Side-chain changes in a minibinder against a Bacteroidia type 1 glutamine amidotransferase

The starting design is a 73-residue minibinder whose three helices all contact the target, a type 1 glutamine amidotransferase from Bacteroidia. All structures and outcomes here come from prediction rather than measurement.

Target sequence: MNKQKLRIHCIQHVDFEGIGYIESWAKNNNYELTYSLLYKQEEFPEQIDFDWLIVMGGPMNIYEDDKYPWLTGEKQFIKESINSDKTVLGFCLGSQLIADVLGAKVKRNKDIEIGWFPVNLTDFGKSHKIFQDLNFDNPVFHWHGDTFDIPAKCEHIAYSKACTHQAFIYKGKVIGFQFHLEVTPYSLANMVENGKDELIRSEYVQSQSEITGNSQYINPCNEILTEILNRLSKQSV

Starting design: MSRREKRRRAKRYALRLARLYAELGDAEEALRFEIIADSGSLMYFNYYLKQALGGENERTREEARRILEELER

In silico complex, binder last:
């Protein structure tokens, strides 16, 4: 038994905000992908049926459980997955859901951050086997106005000038990213097409032309993500 | 127009579509537009407004077209 064929389950809240580059990575490794498309009211699998959980972004206010009781079920499923020792990744809203499940608050960030901006690893991140030696010299992609506190159980992994809390890790296998390493040309085009009304001038909001004119940063982001995913896939051997 | 004003306007339009979808018995789309309204997200509002414009139901297409015209004023 040398290489485990991972069964990766994905929660997706809107059809244009899928797992992006992660789909290519999984297919290149012959890993299995399954989905709960919550915008189609699809059910969650049993814990025995998957190895990794990936939680994507979406429009929801994560604190409206009483208005949307299915949100309570999603949070419970994420919590069960963490407690069942799954590898769990979240992006944007998905990272905020993980932070909430781990007992941290989600709140408005001091700045709206949209476009290509740098992040820095913390000292802990620089020494952590999942993140060490990764090249964050290039900007990464952002589209957010909210942030999370770092859960008390977690380690703070990344920060930026606009947003102190950019990433966290729990038990070496539960990771939240406020930014998008999974971006693709398709996902970038869709976010710009539908979100250009949000591109109102401020210190950490780029114009449409700055965002689309800097697509060369996609590949560096995907390279970082490839290494993180590869390291996560190997750490149980 | 400010980001807050844009979000308030998108919320009103999303709720108009939610009510129309509820009248038509489309609970899934009605809930979707309620979620969009609560979020205040212009990106998701614009995406699903375009889906309504190209959808199968004549009443929702017409309402989406009307909303687009109002947004352009």
């Amino acid at each position: 038994m040398n290489k485990q064929k991972l069964r990766i389950h994905c929660i997706q809240h809107v059809d244009f905000e899928g797992i992006g580059y992660i789909e290519s990575w999984a297919k290149n490794n012959n890993y299995e992908l399954t989905y709960s498309l919550l915008y189609k009211q699809e059910e969650f699998p049993e814990q025995i049926d998957f190895d990794w959980l990936i939680v994507m972004g979406g429009p929801m206010n994560i604190y409206e459980d009483d208005k949307y009781p299915w949100l309570t079920g999603e949070k419970q499923f994420i919590k069960e997955s963490i407690n069942s020792d799954k590898t769990v990744l979240g992006f944007c809203l998905g990272s905020q859901l993980i932070a909430d499940v781990l007992g941290a608050k989600v709140k408005r960030n001091k700045d709206i951050e949209i476009g290509w901006f740098p992040v820095n690893l913390t000292d802990f991140g620089k020494s952590h086997k999942i993140f060490q030696d990764l090249n964050f010299d290039n900007p990464v992609f952002h589209w957010h106005g909210d942030t999370f506190d770092i859960p008390a159980k977690c380690e703070h992994i990344a920060y930026s000038k606009a947003c102190t809390h950019q990433a966290f890790i729990y038990k070496g296998k539960v990771i939240g990213f406020q930014f998008h390493l999974e971006v693709t040309p398709y996902s970038l085009a869709n976010m710009v097409e539908n979100g250009k009304d949000e591109l109102i001038r401020s210190e950490y909001v780029q114009s449409q032309s700055e965002i689309t004119g800097n697509s060369q940063y996609i590949n560096p982001c995907n390279e970082i993500l490839t290494e993180i995913l590869n390291r996560l896939s190997k750490q149980s051997v | 127009m400010s980001r807050r004003e844009k979000r308030r306007r998108a919320k009103r339009y999303a709720l108009r579509l939610a009510r129309l979808y509820a009248e038509l018995g489309d609970a899934e789309e009605a809930l979707r537009f309620e979620i969009i309204a609560d979020s205040g997200s212009l990106m998701y509002f614009n995406y699903y407004l375009k889906q309504a414009l190209g959808g199968e139901n004549e009443r929702t297409r017409e309402e989406a077209r009307r909303i687009l015209e109002e947004l352009e004023r």

Binder helix 1 reaches target D197, E198 and I200, while helix 2 lies against target P59, M60 and Y68. Helix 3 meets the target's V14–E17 loop and the helical stretch around N194. Each variant is built on and compared with the current lead, initially the starting design.

The variant combining I35E, S39T and M43Y ranks far worse. No reliable pose emerges, so its contacts are unknown. In the lead, I35 rests on target P59, M60 and Y68, S39 on P59, and M43 among F16, W143, M191, N194 and G195. Added charge or bulk could disturb these largely nonpolar contacts, but the effects cannot be separated.

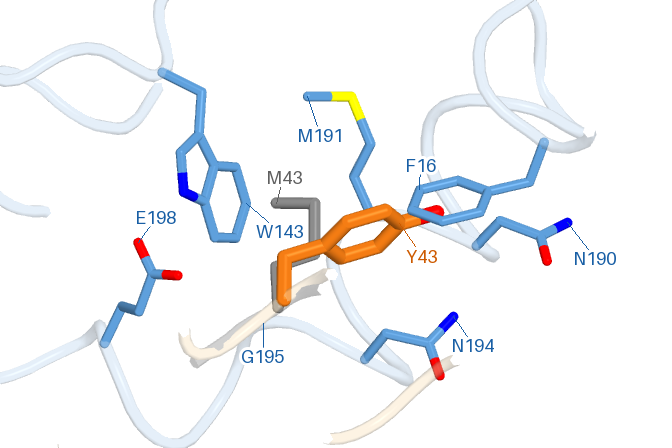
M43Y overlaid on the lead's pose near target F16, W143 and M191, with the old side chain gray, the new one orange and target residues blue. These views use one predicted model apiece and draw its polar contacts as dashes; only those that persist from model to model count as bonds in the text.

L31V leaves the ranking essentially unchanged. In helix 2, leucine packs against target Y68, whereas the shorter valine only grazes Y68 and W70. The leucine contact apparently contributes little.

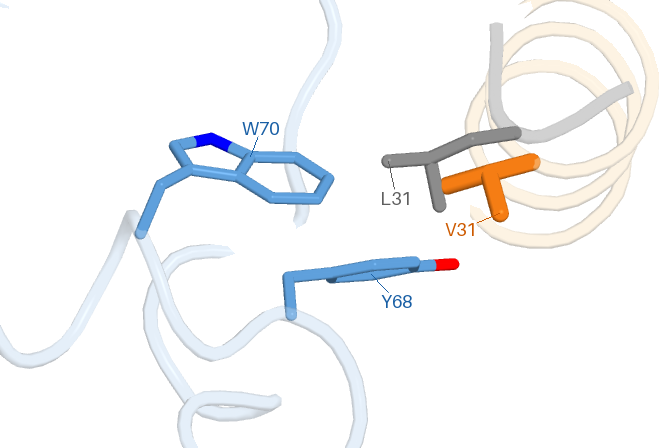
L31V beside target Y68 and W70.

With R3Q, the modelled interface holds steady. The helix 1 arginine lies against target I112 and I200 and hydrogen-bonds to the backbone of E198 and I200. Glutamine keeps the I200 packing and bonds to the target's D197 backbone, while binder K6 loses its own bond there. This end of the binder seems to accept alternative arrangements.

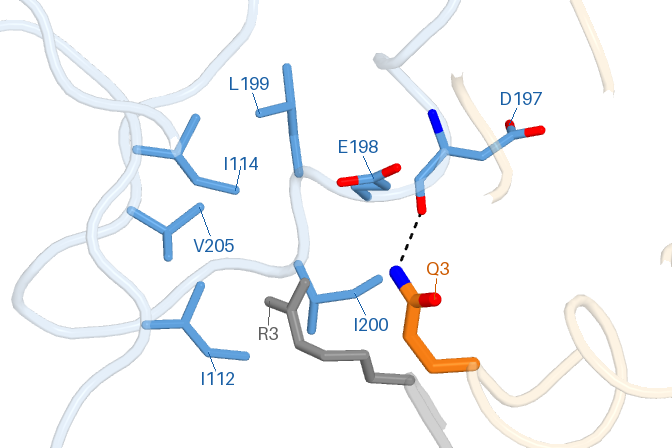
R3Q with target I112, D197, E198 and I200.

L42H ranks far worse. L42, at the start of helix 3, packs against target D197 and E198 and bonds to E198 through its backbone. The variant cannot be placed with confidence. A rigid, polar ring may fit this spot less well than an aliphatic chain, despite the neighbouring acids.

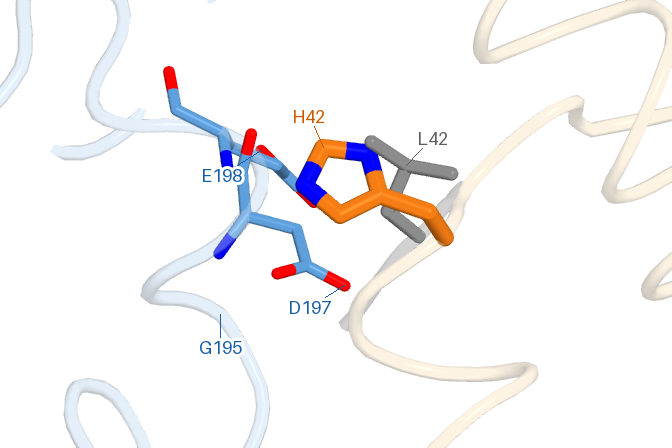
L42H superimposed on the lead's pose beside target G195, D197 and E198.

On changing Y47K, the modelled interface deteriorates sharply. The helix 3 tyrosine hydrogen-bonds to target D15 and packs against D15, F16 and N194, whereas the lysine variant has no dependable pose. Lysine could in principle pair with D15, but probably cannot replace the ring's broad packing surface.

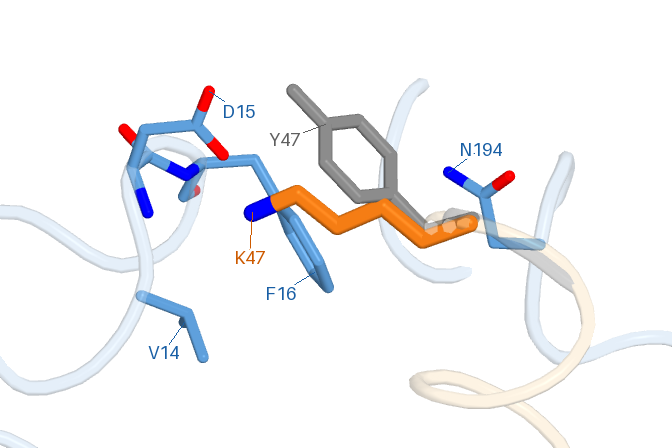
Y47K laid onto the lead's pose near target D15, F16 and N194.

L31Q ranks better and becomes the current lead. Glutamine packs against target Y68 just as leucine does, so the contacts do not explain the gain. An amide may suit this position beside the polar groups of target Y68 and W70.

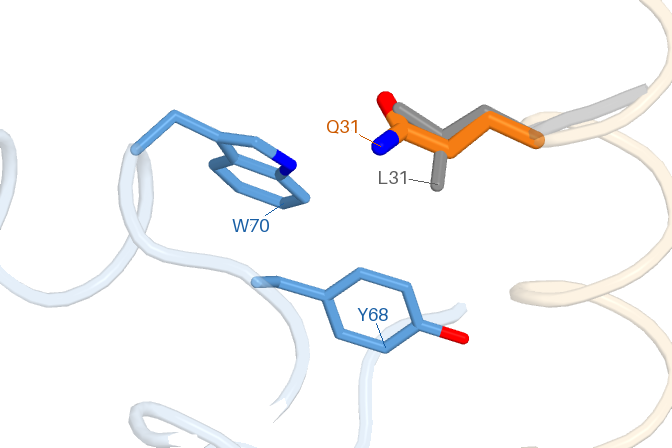
L31Q next to target Y68 and W70.

Together, Y44N, N46Y and Y48I rank far worse, leaving the pose uncertain. In the lead's helix 3, Y44 covers target V14, F16, G58 and P59 and hydrogen-bonds to E17. N46 bonds to target D197 and the N194 backbone, and Y48 rests on V14. Losing two aromatic rings and a compact hydrogen-bonding amide is plausibly costly, though no single change can be blamed.

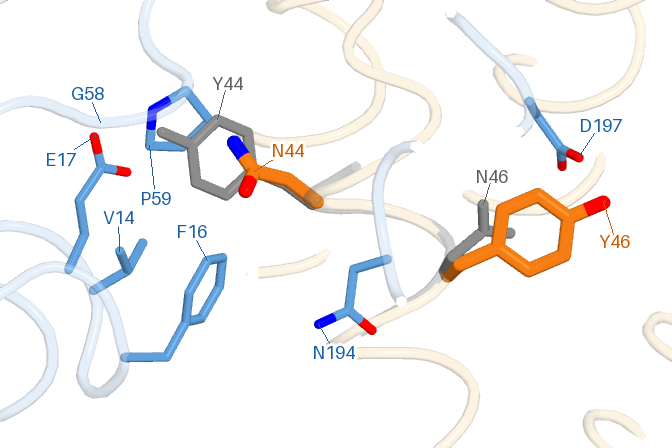
Y44N and N46Y overlaid on the lead's pose among target V14, F16, E17, P59, N194 and D197.

With K6V, E29N and R32M, the modelled interface improves, and all three are carried forward. In helix 2, R32 only brushes target Y39, whereas methionine packs against target V14. Position 29 makes no consistent contact either way, and V6 gives up the lysine's bond to the target's D197 backbone and most of its contact with I200. Elsewhere, binder E28 meets target K40, S41 bonds to target E198, and Y48 bonds to the target's D15 backbone. The nonpolar contact at position 32 is a plausible contributor, but it is not tested alone.

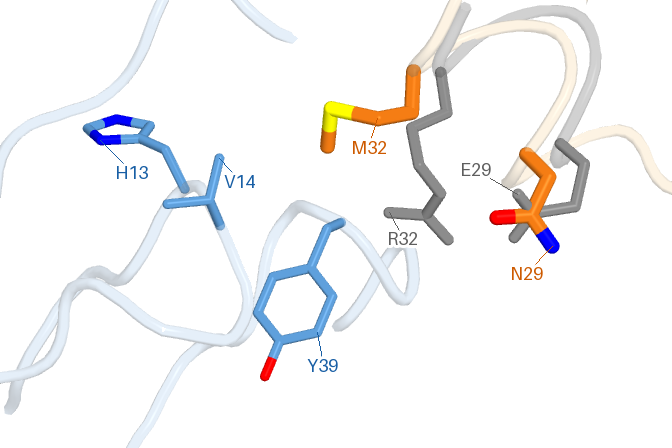
R32M and E29N with target H13, V14 and Y39.

V6W ranks about level with the lead and is not kept. Valine skims target I200 and tryptophan skims target D197, suggesting that this helix 1 position is too peripheral for size to matter much.

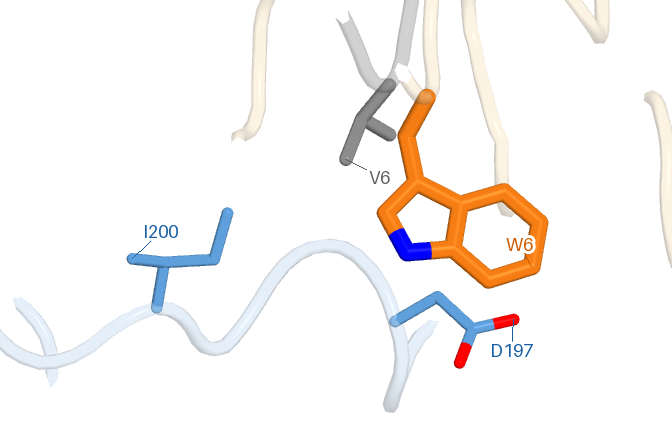
V6W near target D197 and I200.

The combination V6K, Q31L and M32R ranks worse. It restores three starting residues, leaving only E29N. K6 regains its bond to the target's D197 backbone, but position 31 loses the lead's packing on target W70, and position 32 leaves target V14. Binder I35 also loses a backbone hydrogen bond to target Y68. E29N alone therefore seems insufficient to account for the gains so far.

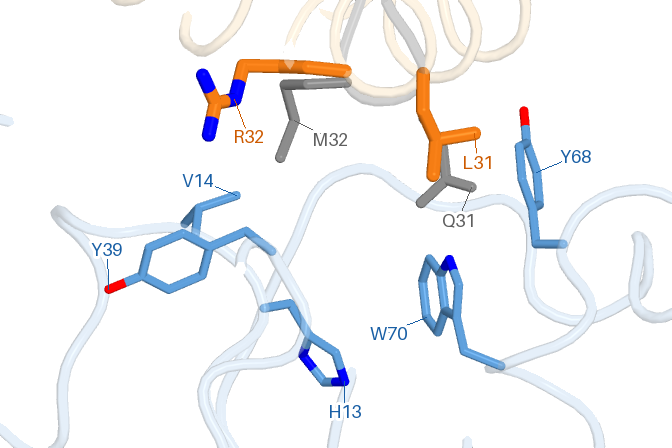
Q31L and M32R with target V14, Y39, Y68 and W70.

S2M, M43V and N46Q together make the modelled interface deteriorate severely, and no trustworthy pose results. In the lead, S2 hardly reaches target I200, so the helix 3 changes are the likelier causes. Valine may be too short to fill the methionine's site by target F16 and W143, and glutamine may overshoot the asparagine's bonds to target N194 and D197.

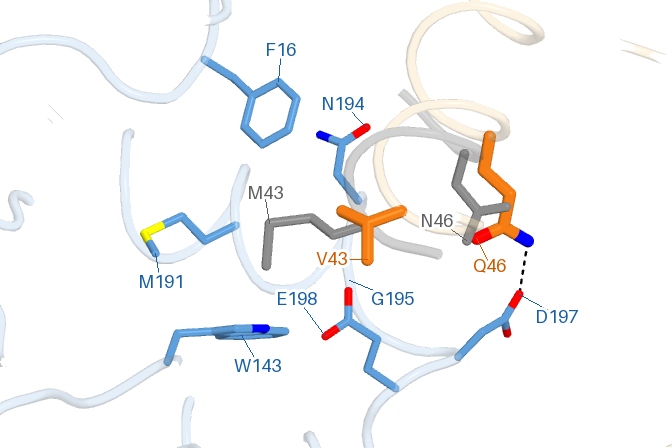
M43V and N46Q placed on the lead's pose near target F16, W143, M191, N194 and D197.

L42M ranks better and is adopted as the current lead. Methionine keeps the packing on target D197 and the backbone bond to E198, though it no longer packs against E198. Binder E34 gains a backbone bond to target Y68. The local contacts offer no clear explanation, but a flexible nonpolar chain may settle here more easily than branched leucine or rigid histidine.

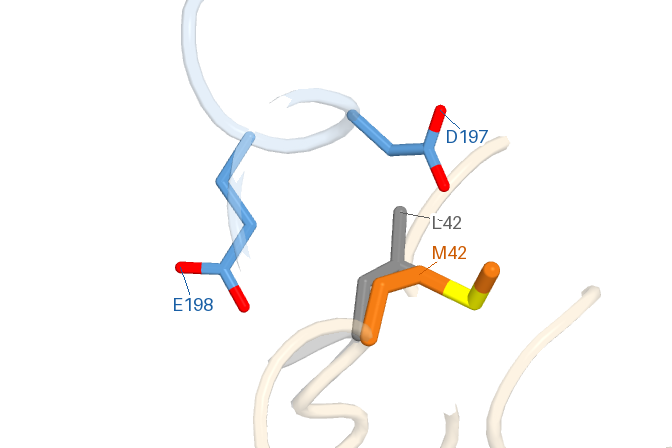
L42M beside target D197 and E198.

After D38A, the modelled interface deteriorates. The helix 2 aspartate forms a salt bridge with target K67 and a hydrogen bond with Y68, while alanine merely packs against both. Binder Q31 also loses the lead's hydrogen bond to target W70, and E34 its bond to Y68. The aspartate's polar contacts apparently outweigh any repulsion from nearby target E64.

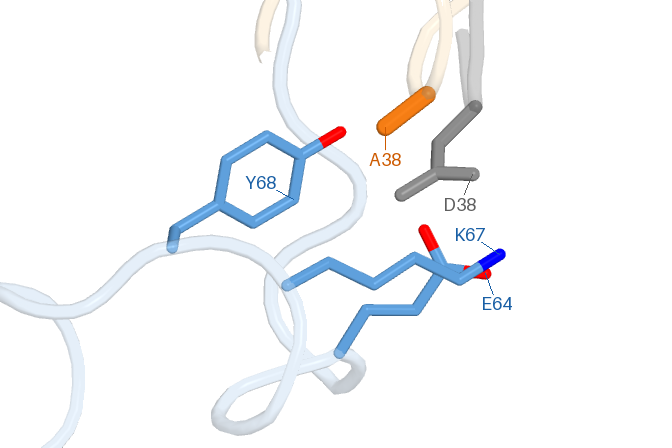
D38A with target E64, K67 and Y68.

S39V ranks far worse. Serine touches target P59, and valine reaches M60 as well. Along helix 2, however, binder E28, Q31 and E34 lose their respective contacts with target K40, W70 and Y68. A branched side chain may crowd this spot and shift the helix, consistent with the earlier threonine-containing variant. Extra local packing need not improve the whole interface.

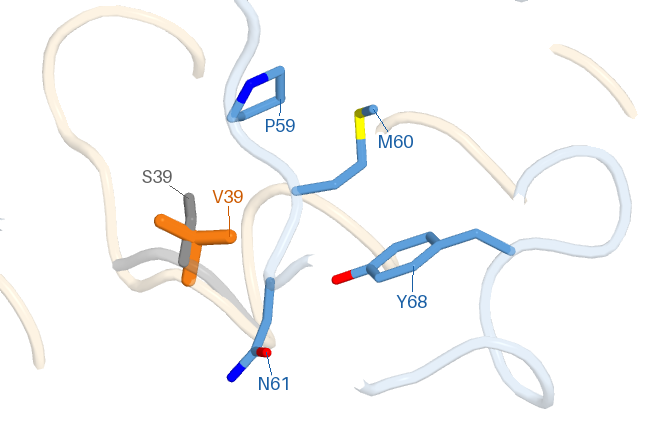
S39V near target P59, M60 and Y68.

A variant carrying I35F, D38R and M43Y ranks far worse and gives no credible pose. It enlarges the residue lying on target P59, M60, Y68 and W70, replaces the salt-bridge partner of target K67 with a positive charge, and introduces a ring near target F16 and W143. Any of these could be responsible. M43Y accompanies a large decline for the second time, but is never isolated.

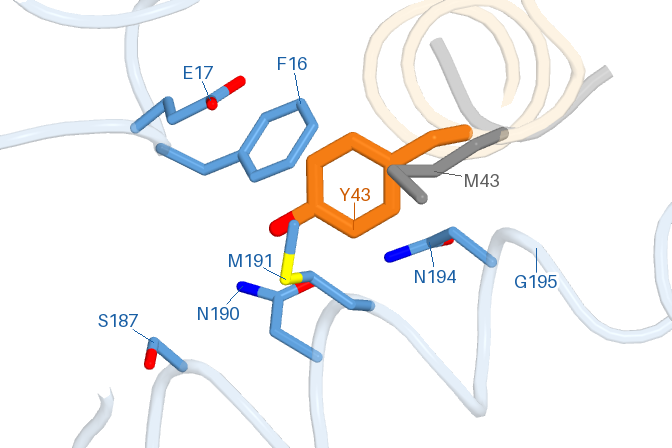
M43Y overlaid on the lead's pose near target F16, E17, M191 and N194.

The best design overall carries K6V, E29N, L31Q, R32M and L42M. It ranks far better than the start, and its interface is predicted with confidence.

Final design: MSRREVRRRAKRYALRLARLYAELGDAENAQMFEIIADSGSMMYFNYYLKQALGGENERTREEARRILEELER

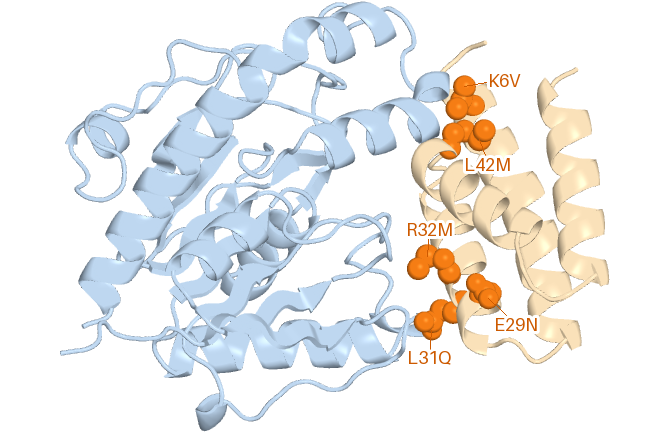
The final complex, with the target pale blue, the binder pale orange and side chains that differ from the start as orange spheres.

The predictions favor an interface carried by binder helices 2 and 3. In helix 3, they favor flexible methionine at 42 against target D197, and tyrosine at 47 against target D15 and F16. Binder M43 by target W143, Y44 and Y48 over target V14, and N46 bonded to target N194 and D197 also appear worth keeping, although they are changed only in combinations.

In helix 2, the predictions favor glutamine at 31 beside target Y68 and W70, an acid at 38 facing target K67, and a small serine at 39 against target P59. Nonpolar M32 on target V14 and I35 on P59, M60 and Y68 have less direct support. Helix 1 positions 3 and 6 appear tolerant. The models argue against histidine at 42, lysine at 47, removing the acid at 38 and branching at 39, and more tentatively against replacing M43 with a ring or a short side chain.